# An antibody Fv against Shewanella CutA1

The target was CutA1, a divalent ion tolerance protein from Shewanella.

Target sequence: MSTTALMVLTTCPDKTMADAIAKRLIETGLAACVQLGQSVESYYAWQGEVCQSVEVPLQIKCLAVHYHAIEQVIVELHSYQVPEIIALPIEQGLTTYLKWIEETAKS

Starting Fv, numbered sequentially along each chain: VH: QVQLQESGPGLVKPSETLSLTCSVSGGSSDYKNLTWIRQPPGKGLEWVGYINSLEYTVYNPSLKSRITISVAPSKNHFSLELTSMTAADTAVYYCARSTSELQTSLEYWGQGTLVTVSS VL: DIVMTQSPVSLPVTPGEPASISCNSSQSLLEPAGDNNLDWYLQKPGQSPKLMIYLASNRYFGVPDRFSGSGSGTDFTLKISRVEAEDVGVYYCMQSLKSPFTFGPGTRVDIK

Structure prediction before any mutation:
Amino acid sequence: MSTTALMVLTTCPDKTMADAIAKRLIETGLAACVQLGQSVESYYAWQGEVCQSVEVPLQIKCLAVHYHAIEQVIVELHSYQVPEIIALPIEQGLTTYLKWIEETAKS
Amino acid sequence: QVQLQESGPGLVKPSETLSLTCSVSGGSSDYKNLTWIRQPPGKGLEWVGYINSLEYTVYNPSLKSRITISVAPSKNHFSLELTSMTAADTAVYYCARSTSELQTSLEYWGQGTLVTVSS
Amino acid sequence: DIVMTQSPVSLPVTPGEPASISCNSSQSLLEPAGDNNLDWYLQKPGQSPKLMIYLASNRYFGVPDRFSGSGSGTDFTLKISRVEAEDVGVYYCMQSLKSPFTFGPGTRVDIK
């Protein structure tokens, strides 16, 4: 459906950046809701070694039509060369909540 | 051939507000952050803060709420205001700029302007 | 805040000899996609800083190939394979991973 709800996931190096992204996405109406999580420990491989860093996760509830604009905001405000940005379709949800996303995230 | 040039007063009295301008010429609109850095005489570099291409600002917490960084609508003039100046704020002030390609690396620097705080 | 340290504080060198400067961070500067957010700047006497190396190991445009950067995580090195007179100045490392962005205290390279 052209009004498919998405959850966009990204992680930031600090809360200052996460706050900037969240505020911009809400102010522009690109997202209906942005949730910042507590810091997580991210594990990943690099040059044959297991690495760990501390990051602030963001969950962004939005509509598919706004994905590319959301991606651009994240990239512009982010400090990483290659930030994590992925989107998951919301397959099921409370009907009234999904309707709220659609009504709130209109541009 | 981006060029950055700082301008403003060389002398500021204690407790007054410093106001500096960074003029940008020869560049494309492709900037990510316009950043202010300062260097007390004979000492190292200190990051002051930046204004992003979406006009978000990030400031060094050590300077608390004394900083305001802004941009003119033309995007060719950027300002730094630093309130409540003390002798500790005496430094050479630089503006520097990053692009979308290098993200946060400070690719272009102005020549710097010395600001002295004295009574 | 991520604290950056550098060693040595001062590095007198003989022209034509190699030089090595260390930079350490209090936290890893590695981004999960494999880039280390660590830059090197040279400030020649009386000049503004200039970008030399970005993302730990990439030479900026116009930087001679005698300069190389290496390291990952918390430990980084800038090497000059054969020092020339124009390499004199103070070398700073800088992290731009987490706010506030921070510089190392600098390593002064001088000719003996």
């Amino acid at each position: 459906m052209s009004t498919t709800a998405l959850m966009v996931l990204t992680t930031c190096p600090d809360k200052t950046m996460a706050d900037a992204i969240a505020k911009r996405l809400i102010e522009t109406g690109l997202a209906a809701c942005v949730q910042l999580g507590q810091s997580v420990e991210s594990y990943y491989a690099w040059q044959g070694e297991v690495c760990q860093s501390v990051e602030v996760p963001l969950q962004i509830k939005c509509l598919a039509v706004h994905y590319h604009a959301i991606e651009q905001v994240i990239v512009e405000l982010h400090s990483y060369q290659v930030p994590e940005i992925i989107a998951l379709p919301i397959e099921q949800g409370l009907t009234t909540y999904l309707k709220w996303i659609e009504e709130t995230a209109k541009s | 051939q981006v060029q950055l040039q700082e301008s403003g007063p060389g002398l500021v009295k204690p407790s007054e507000t410093l106001s500096l301008t960074c003029s940008v010429s020869g560049g494309s609109s492709d900037y990510k952050n316009l950043t202010w850095i300062r260097q007390p005489p004979g000492k190292g570099l200190e990051w002051v803060g930046y204004i992003n291409s979406l006009e978000y600002t990030v400031y060094n917490p050590s300077l608390k709420s004394r900083i305001t960084i802004s941009v003119a609508p033309s995007k060719n003039h950027f300002s730094l205001e630093l309130t409540s100046m003390t002798a500790a704020d005496t430094a050479v002030y630089y503006c520097a700029r990053s692009t979308s390609e290098l993200q946060t690396s400070l690719e272009y620097w102005g020549q710097g302007t010395l600001v002295t705080v004295s009574s | 805040d991520i604290v950056m340290t550098q060693s040595p504080v001062s590095l007198p060198v003989t022209p034509g000899e190699p030089a090595s400067i260390s930079c350490n961070s209090s936290q890893s500067l590695l981004e999960p996609a494999g880039d280390n957010n660590l830059d090197w700047y040279l400030q020649k006497p009386g000049q503004s800083p200039k970008l030399m190396i970005y993302l730990a190991s990439n030479r900026y445009f116009g930087v001679p190939d005698r300069f190389s950067g290496s390291g990952s995580g918390t430990d980084f090195t800038l090497k000059i394979s054969r020092v020339e007179a124009e390499d004199v100045g103070v070398y700073y490392c800088m992290q731009s991973l987490k706010s506030p962005f921070t510089f190392g205290p600098g390593t002064r390279v001088d000719i003996k």

Every structure and outcome here was computed, and none was measured in an assay.

## The CDR loops along target V75 to V82

For VH N52A + VL E31L + VL L55H, the model expected binding to fall steeply. VH N52 and VL E31 had hydrogen-bonded to the target backbone at E76 and Q81, respectively, while VL L55 rested against Q81. The mutant could not be placed reliably. Removing two polar side chains may have cost those bonds, but no single change could be blamed.

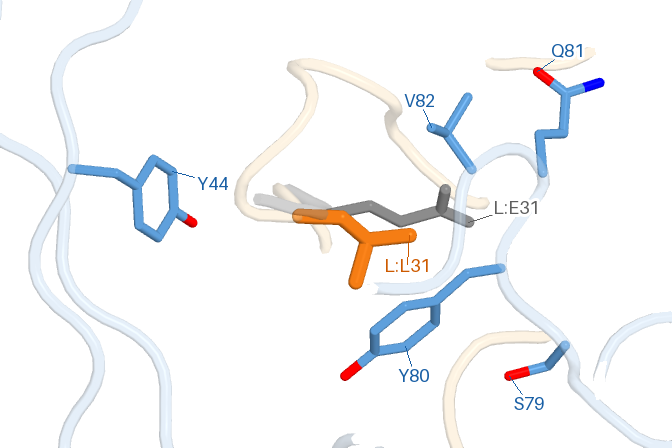
VL E31L near target Y44, Y80 and Q81, with the old side chain gray, the new one orange and target residues blue. Each close-up shows one of several predicted models, with close polar atoms joined by dashes; only those that persist from model to model count as bonds in the text.

With VH K32Y, the Fv likely ranked far below the starting design as a binder. The lysine had donated hydrogen bonds to the backbone of target V75 and H78, where a helix ends. Exposed carbonyls there suit a flexible, positively charged donor, which tyrosine probably could not replace, although no dependable structure emerged to check this.

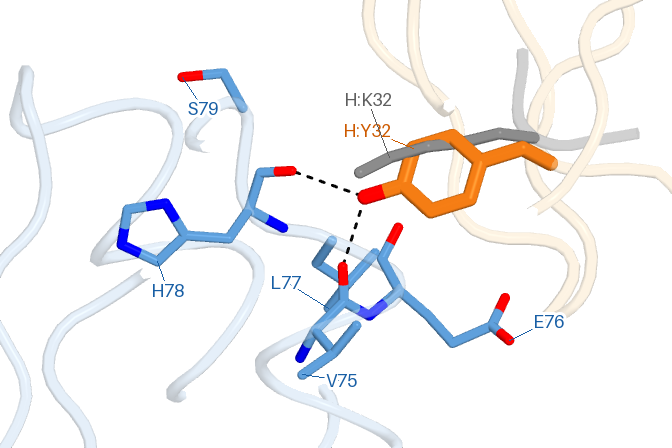
VH K32Y beside target residues V75 to S79.

In the VL D35F mutant, predicted recognition of the target was better. The aspartate had touched only target Q81, whereas the ring lay against both Q81 and V82. Nearby, VL E31 gained a hydrogen bond to the backbone of target V82, and VL P32 reached target E55. Either the added nonpolar contact or the removal of a negative charge could have helped. This mutant became the working design.

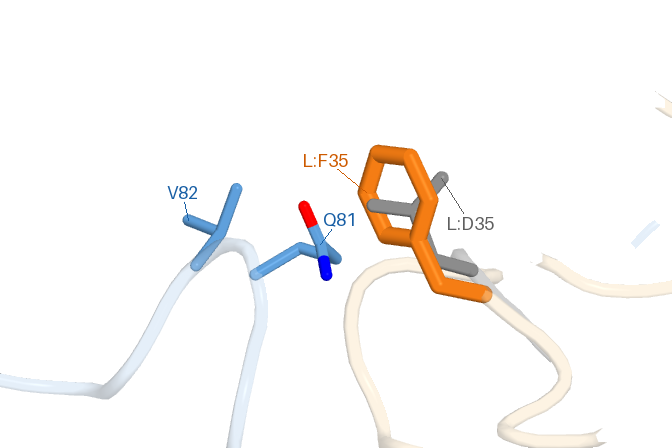
VL D35F with target Q81 and V82.

## Around target W46, E55 and E76

For VH S53R + VH L102T + VL G34M, binding was expected to drop far below that of the working design. VH S53 had hydrogen-bonded to target E76, VH L102 had grazed target Q81, and the backbone of VL G34 had bonded to target W46. Long side chains replacing serine and glycine may have crowded the interface, but the model found no convincing arrangement to examine.

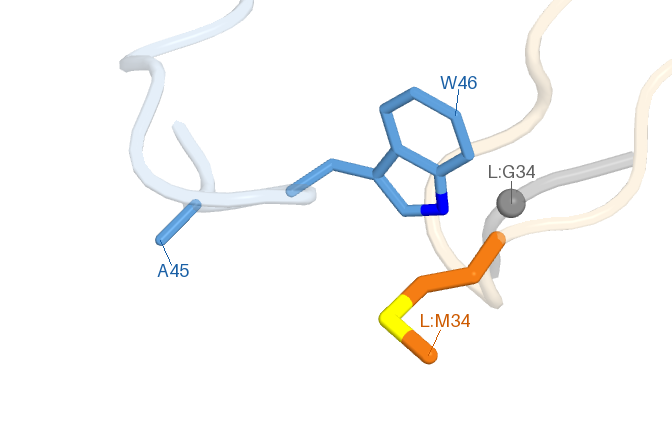
VL G34M next to target A45 and W46.

With VH S100K + VL L30F + VL P32H, the Fv likely ranked above the working design as a binder. VH S100 had lacked a steady partner, and the lysine formed a salt bridge with target E76. VL H32 kept the proline's contacts with target E55 and Y80, exchanged Y44 for E84, and added a hydrogen bond to E55. VL F30 touched target C51 but gave up the leucine's contacts with Y44 and W46. Better pairing with the target's glutamates plausibly drove the gain, though no change was isolated. All three were carried into the working design.

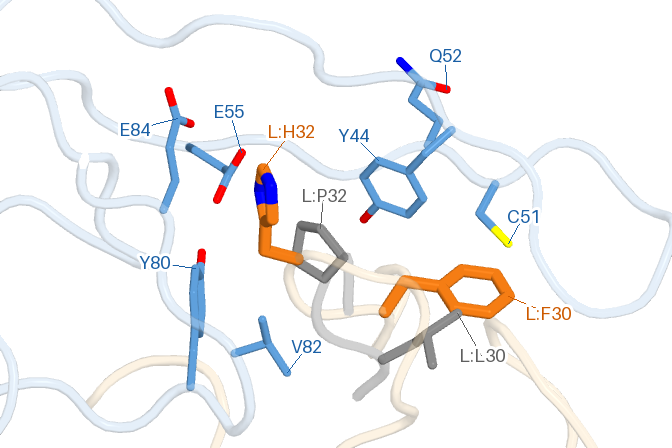
VL P32H and VL L30F among target Y44, C51, E55, Y80 and E84.

## CDR-H2 and CDR-L1

In the VH L54V + VL S28G + VL F35I mutant, modelled recognition was poorer. VH V54 still met target E76 and L77, VL G28 lost only a faint contact with target Q52, and VL I35 kept target Q81 but not V82. Hydrogen bonds from VH N52 to the target E76 backbone and from VL S99 to target D14 also disappeared, so the cost may have been partly indirect.

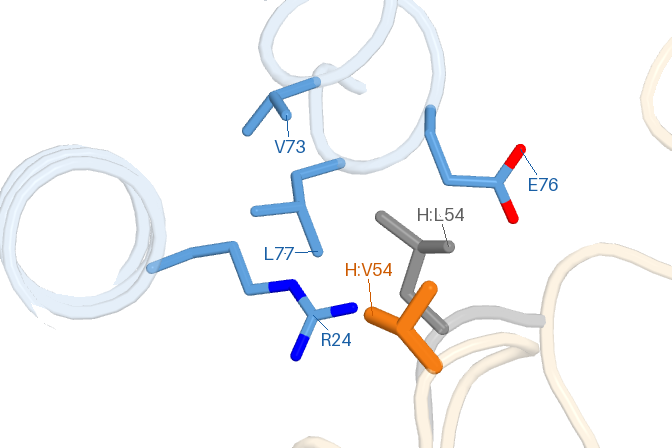
VH L54V with target R24, V73, E76 and L77.

For VH L54Y + VL H32R + VL F35G, the model predicted a large fall in binding. VH Y54 traded target L77 for R24, and neighbouring VH N52 again lost its backbone bond. VL R32 formed salt bridges with target E55 and E84 and a hydrogen bond to S42, but left Y80. VL G35 gave up target Q81 and V82. The new charge pairs apparently could not offset the losses.

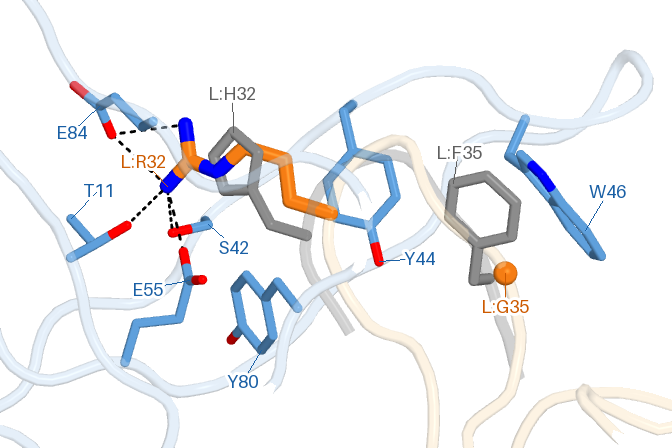
VL H32R and VL F35G with target S42, W46, E55, Y80 and E84.

With VH L54M + VL E31L + VL G34I, predicted binding ranked far below the working design's. VH L54 had lain against target E76 and L77, VL E31 had bonded to the target Q81 backbone, and VL G34 had skimmed target Y44 and W46. No trustworthy complex emerged. A leucine side chain cannot hydrogen-bond and isoleucine restricts a loop more than glycine, so either might have contributed.

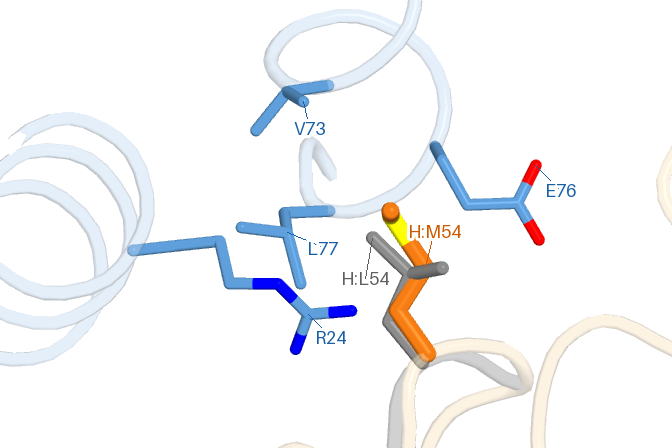
VH L54M near target R24, V73, E76 and L77.

In the VH S53T + VL F30W + VL G34M mutant, computed recognition was much poorer. The local contacts did not explain this: VH T53 kept the bond to target E76, VL W30 added target W46 to C51, and VL M34 reached target V82. Elsewhere, VH N52 and VH Q103 lost their bonds to the target backbone, suggesting that the extra bulk had shifted the fit.

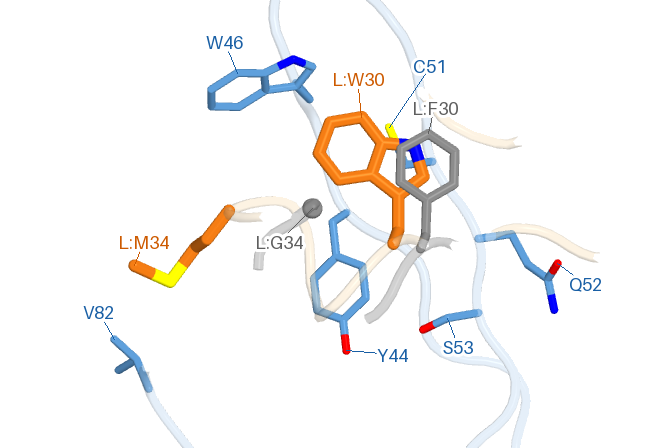
VL F30W and VL G34M with target Y44, W46, C51 and V82.

## CDR-L1 and CDR-H1 at the target backbone

For VL E31F, the model expected much weaker binding. The ring still lay against target Y80, and the residue's backbone bonded to target Y44, but the hydrogen bond to the target Q81 backbone was gone. VH Q103 also lost its bond to the target Y80 backbone. This single change suggested that the target loop needed a hydrogen-bond acceptor here, beyond a surface to rest on.

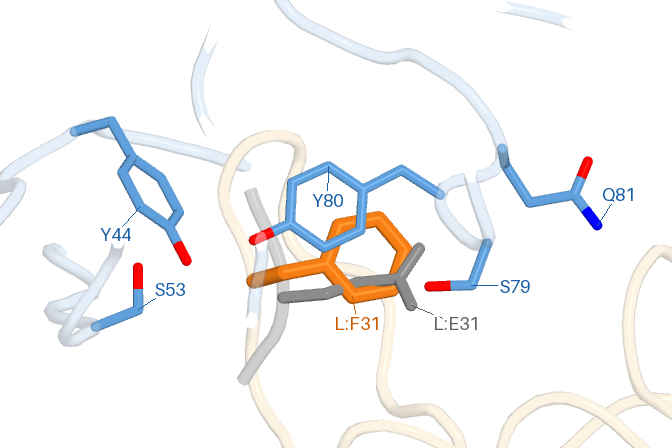
VL E31F among target Y44, S79, Y80 and Q81.

With VH K32H + VH V58Q + VL F35L, the Fv likely fell far behind the working design as a binder. VH K32 had bonded to the backbone of target V75, E76 and H78, VH V58 had touched target T16, and VL F35 had covered target Q81 and V82. The mutant's placement was too uncertain to interpret, but VH K32Y had already suggested that losing the lysine could be enough.

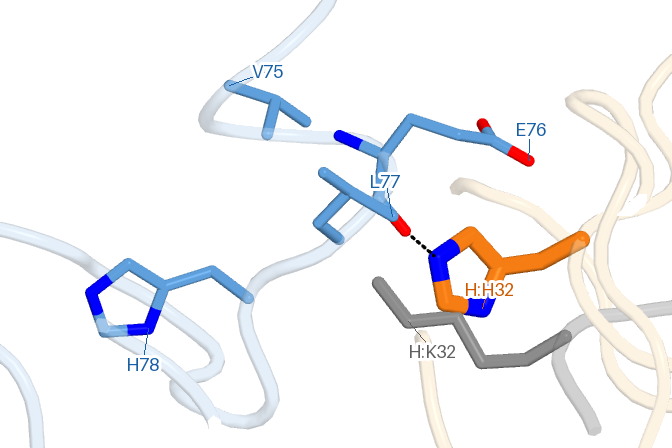
VH K32H beside target V75, E76, L77 and H78.

In the VH K32D + VL F30Y + VL E31Q mutant, predicted recognition was far poorer. Without a reliable complex, the fate of the VL contacts with target C51, Y80 and Q81 was unknown. Aspartate at VH 32 would have faced backbone carbonyls with a negative charge and no side-chain donor, a plausible cause that could not be separated from the other changes.

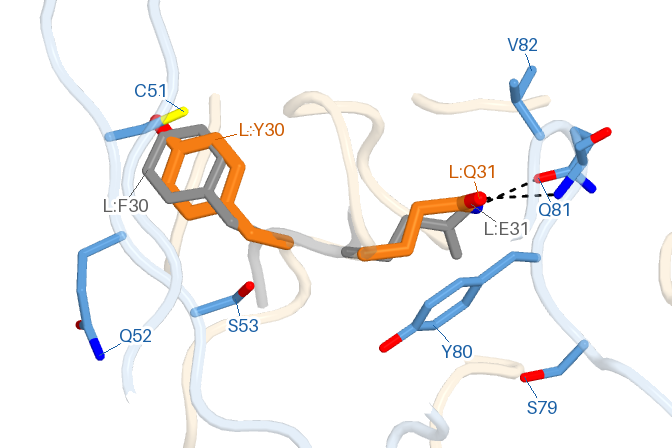
VL E31Q and VL F30Y with target C51, Y80 and Q81.

## Side chains facing target Q81 and C51

For VL F35K, the model expected binding to hold about level. Lysine only brushed target Q81 and lost the ring's contact with V82, while the VH E101 backbone gained a bond to target Q81. The ring thus seemed dispensable, and the earlier gain may have owed more to removing aspartate. The working design kept VL F35.

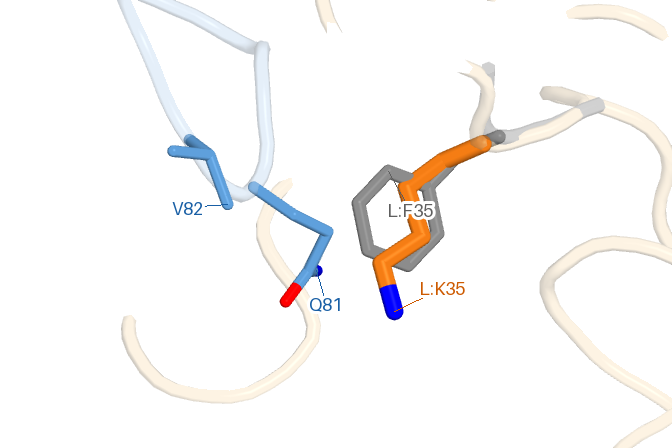
VL F35K with target Q81 and V82.

With VL F30H, the Fv likely ranked alongside the working design as a binder. Histidine rested on target C51 just as phenylalanine had, suggesting that a smaller, more polar ring served equally well. VL F30 was retained.

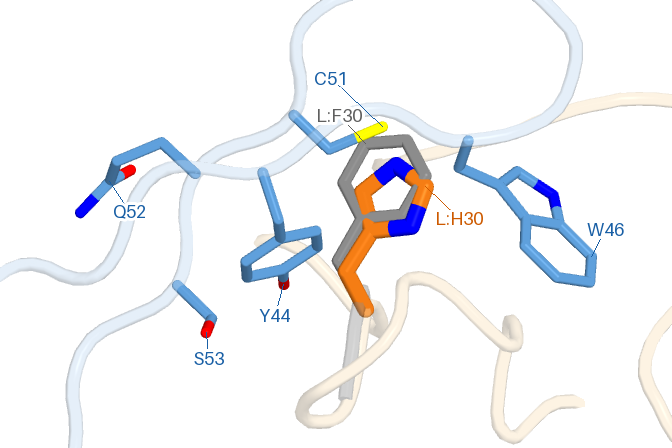
VL F30H near target Y44, W46 and C51.

In the VH L102K mutant, modelled recognition was poorer. Both side chains made only glancing contact with target Q81, which left the result unexplained locally. Farther away, VL H32 no longer packed against target E55 and VL S99 lost a hydrogen bond to target D14, hinting at an indirect effect. The change was not kept.

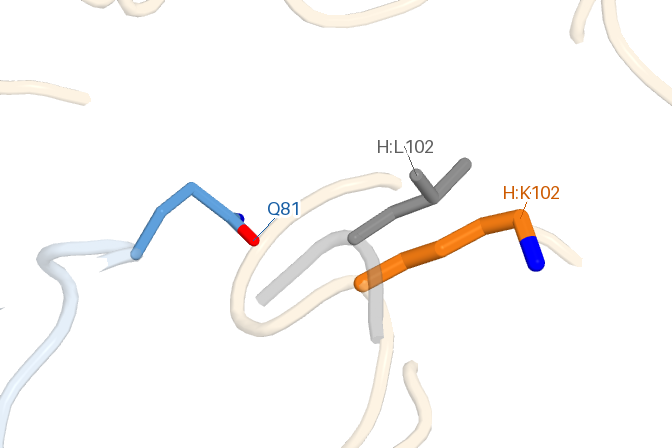
VH L102K beside target Q81.

## The whole interface

The best design overall carried VH S100K + VL L30F + VL P32H + VL D35F. It was predicted to bind far better than the starting Fv, with moderate confidence in the modelled interface.

Final Fv: VH: QVQLQESGPGLVKPSETLSLTCSVSGGSSDYKNLTWIRQPPGKGLEWVGYINSLEYTVYNPSLKSRITISVAPSKNHFSLELTSMTAADTAVYYCARSTKELQTSLEYWGQGTLVTVSS VL: DIVMTQSPVSLPVTPGEPASISCNSSQSLFEHAGFNNLDWYLQKPGQSPKLMIYLASNRYFGVPDRFSGSGSGTDFTLKISRVEAEDVGVYYCMQSLKSPFTFGPGTRVDIK

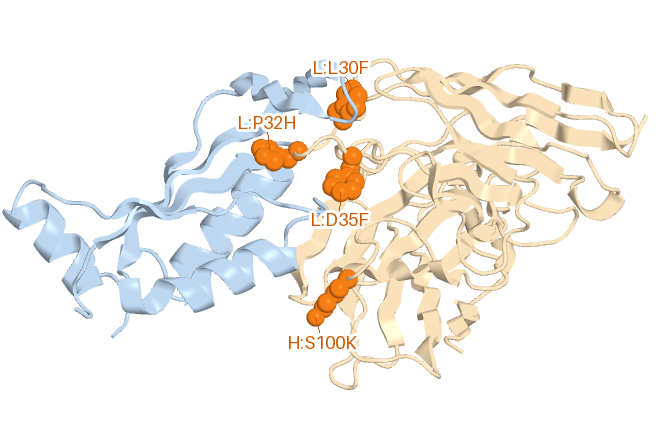
The final complex, with the target pale blue, the binder pale orange and side chains that differ from the start as orange spheres.

The predictions favored polar partners for the target backbone from V75 to Q81. The clearest were a positively charged donor, VH K32, and an acceptor, VL E31, since an aromatic replacement of either alone was very costly. VH N52 and VH Q103 added further backbone bonds. The target's glutamates appeared to suit basic or hydrogen-bonding side chains, with VH K100 and VH S53 at E76 and VL H32 at E55, although the lysine and histidine were only introduced together.

Around these, VH L54, Y56 and V58 lay against the target's helices, and VL L97 and K98 against target P13. VL 30 accepted phenylalanine or histidine, while VL 35 did better with phenylalanine than aspartate and tolerated lysine. The predictions argued against lysine at VH 102 and, on evidence from combined changes only, against replacing VH S53 or VH L54 or adding bulk at VL G34.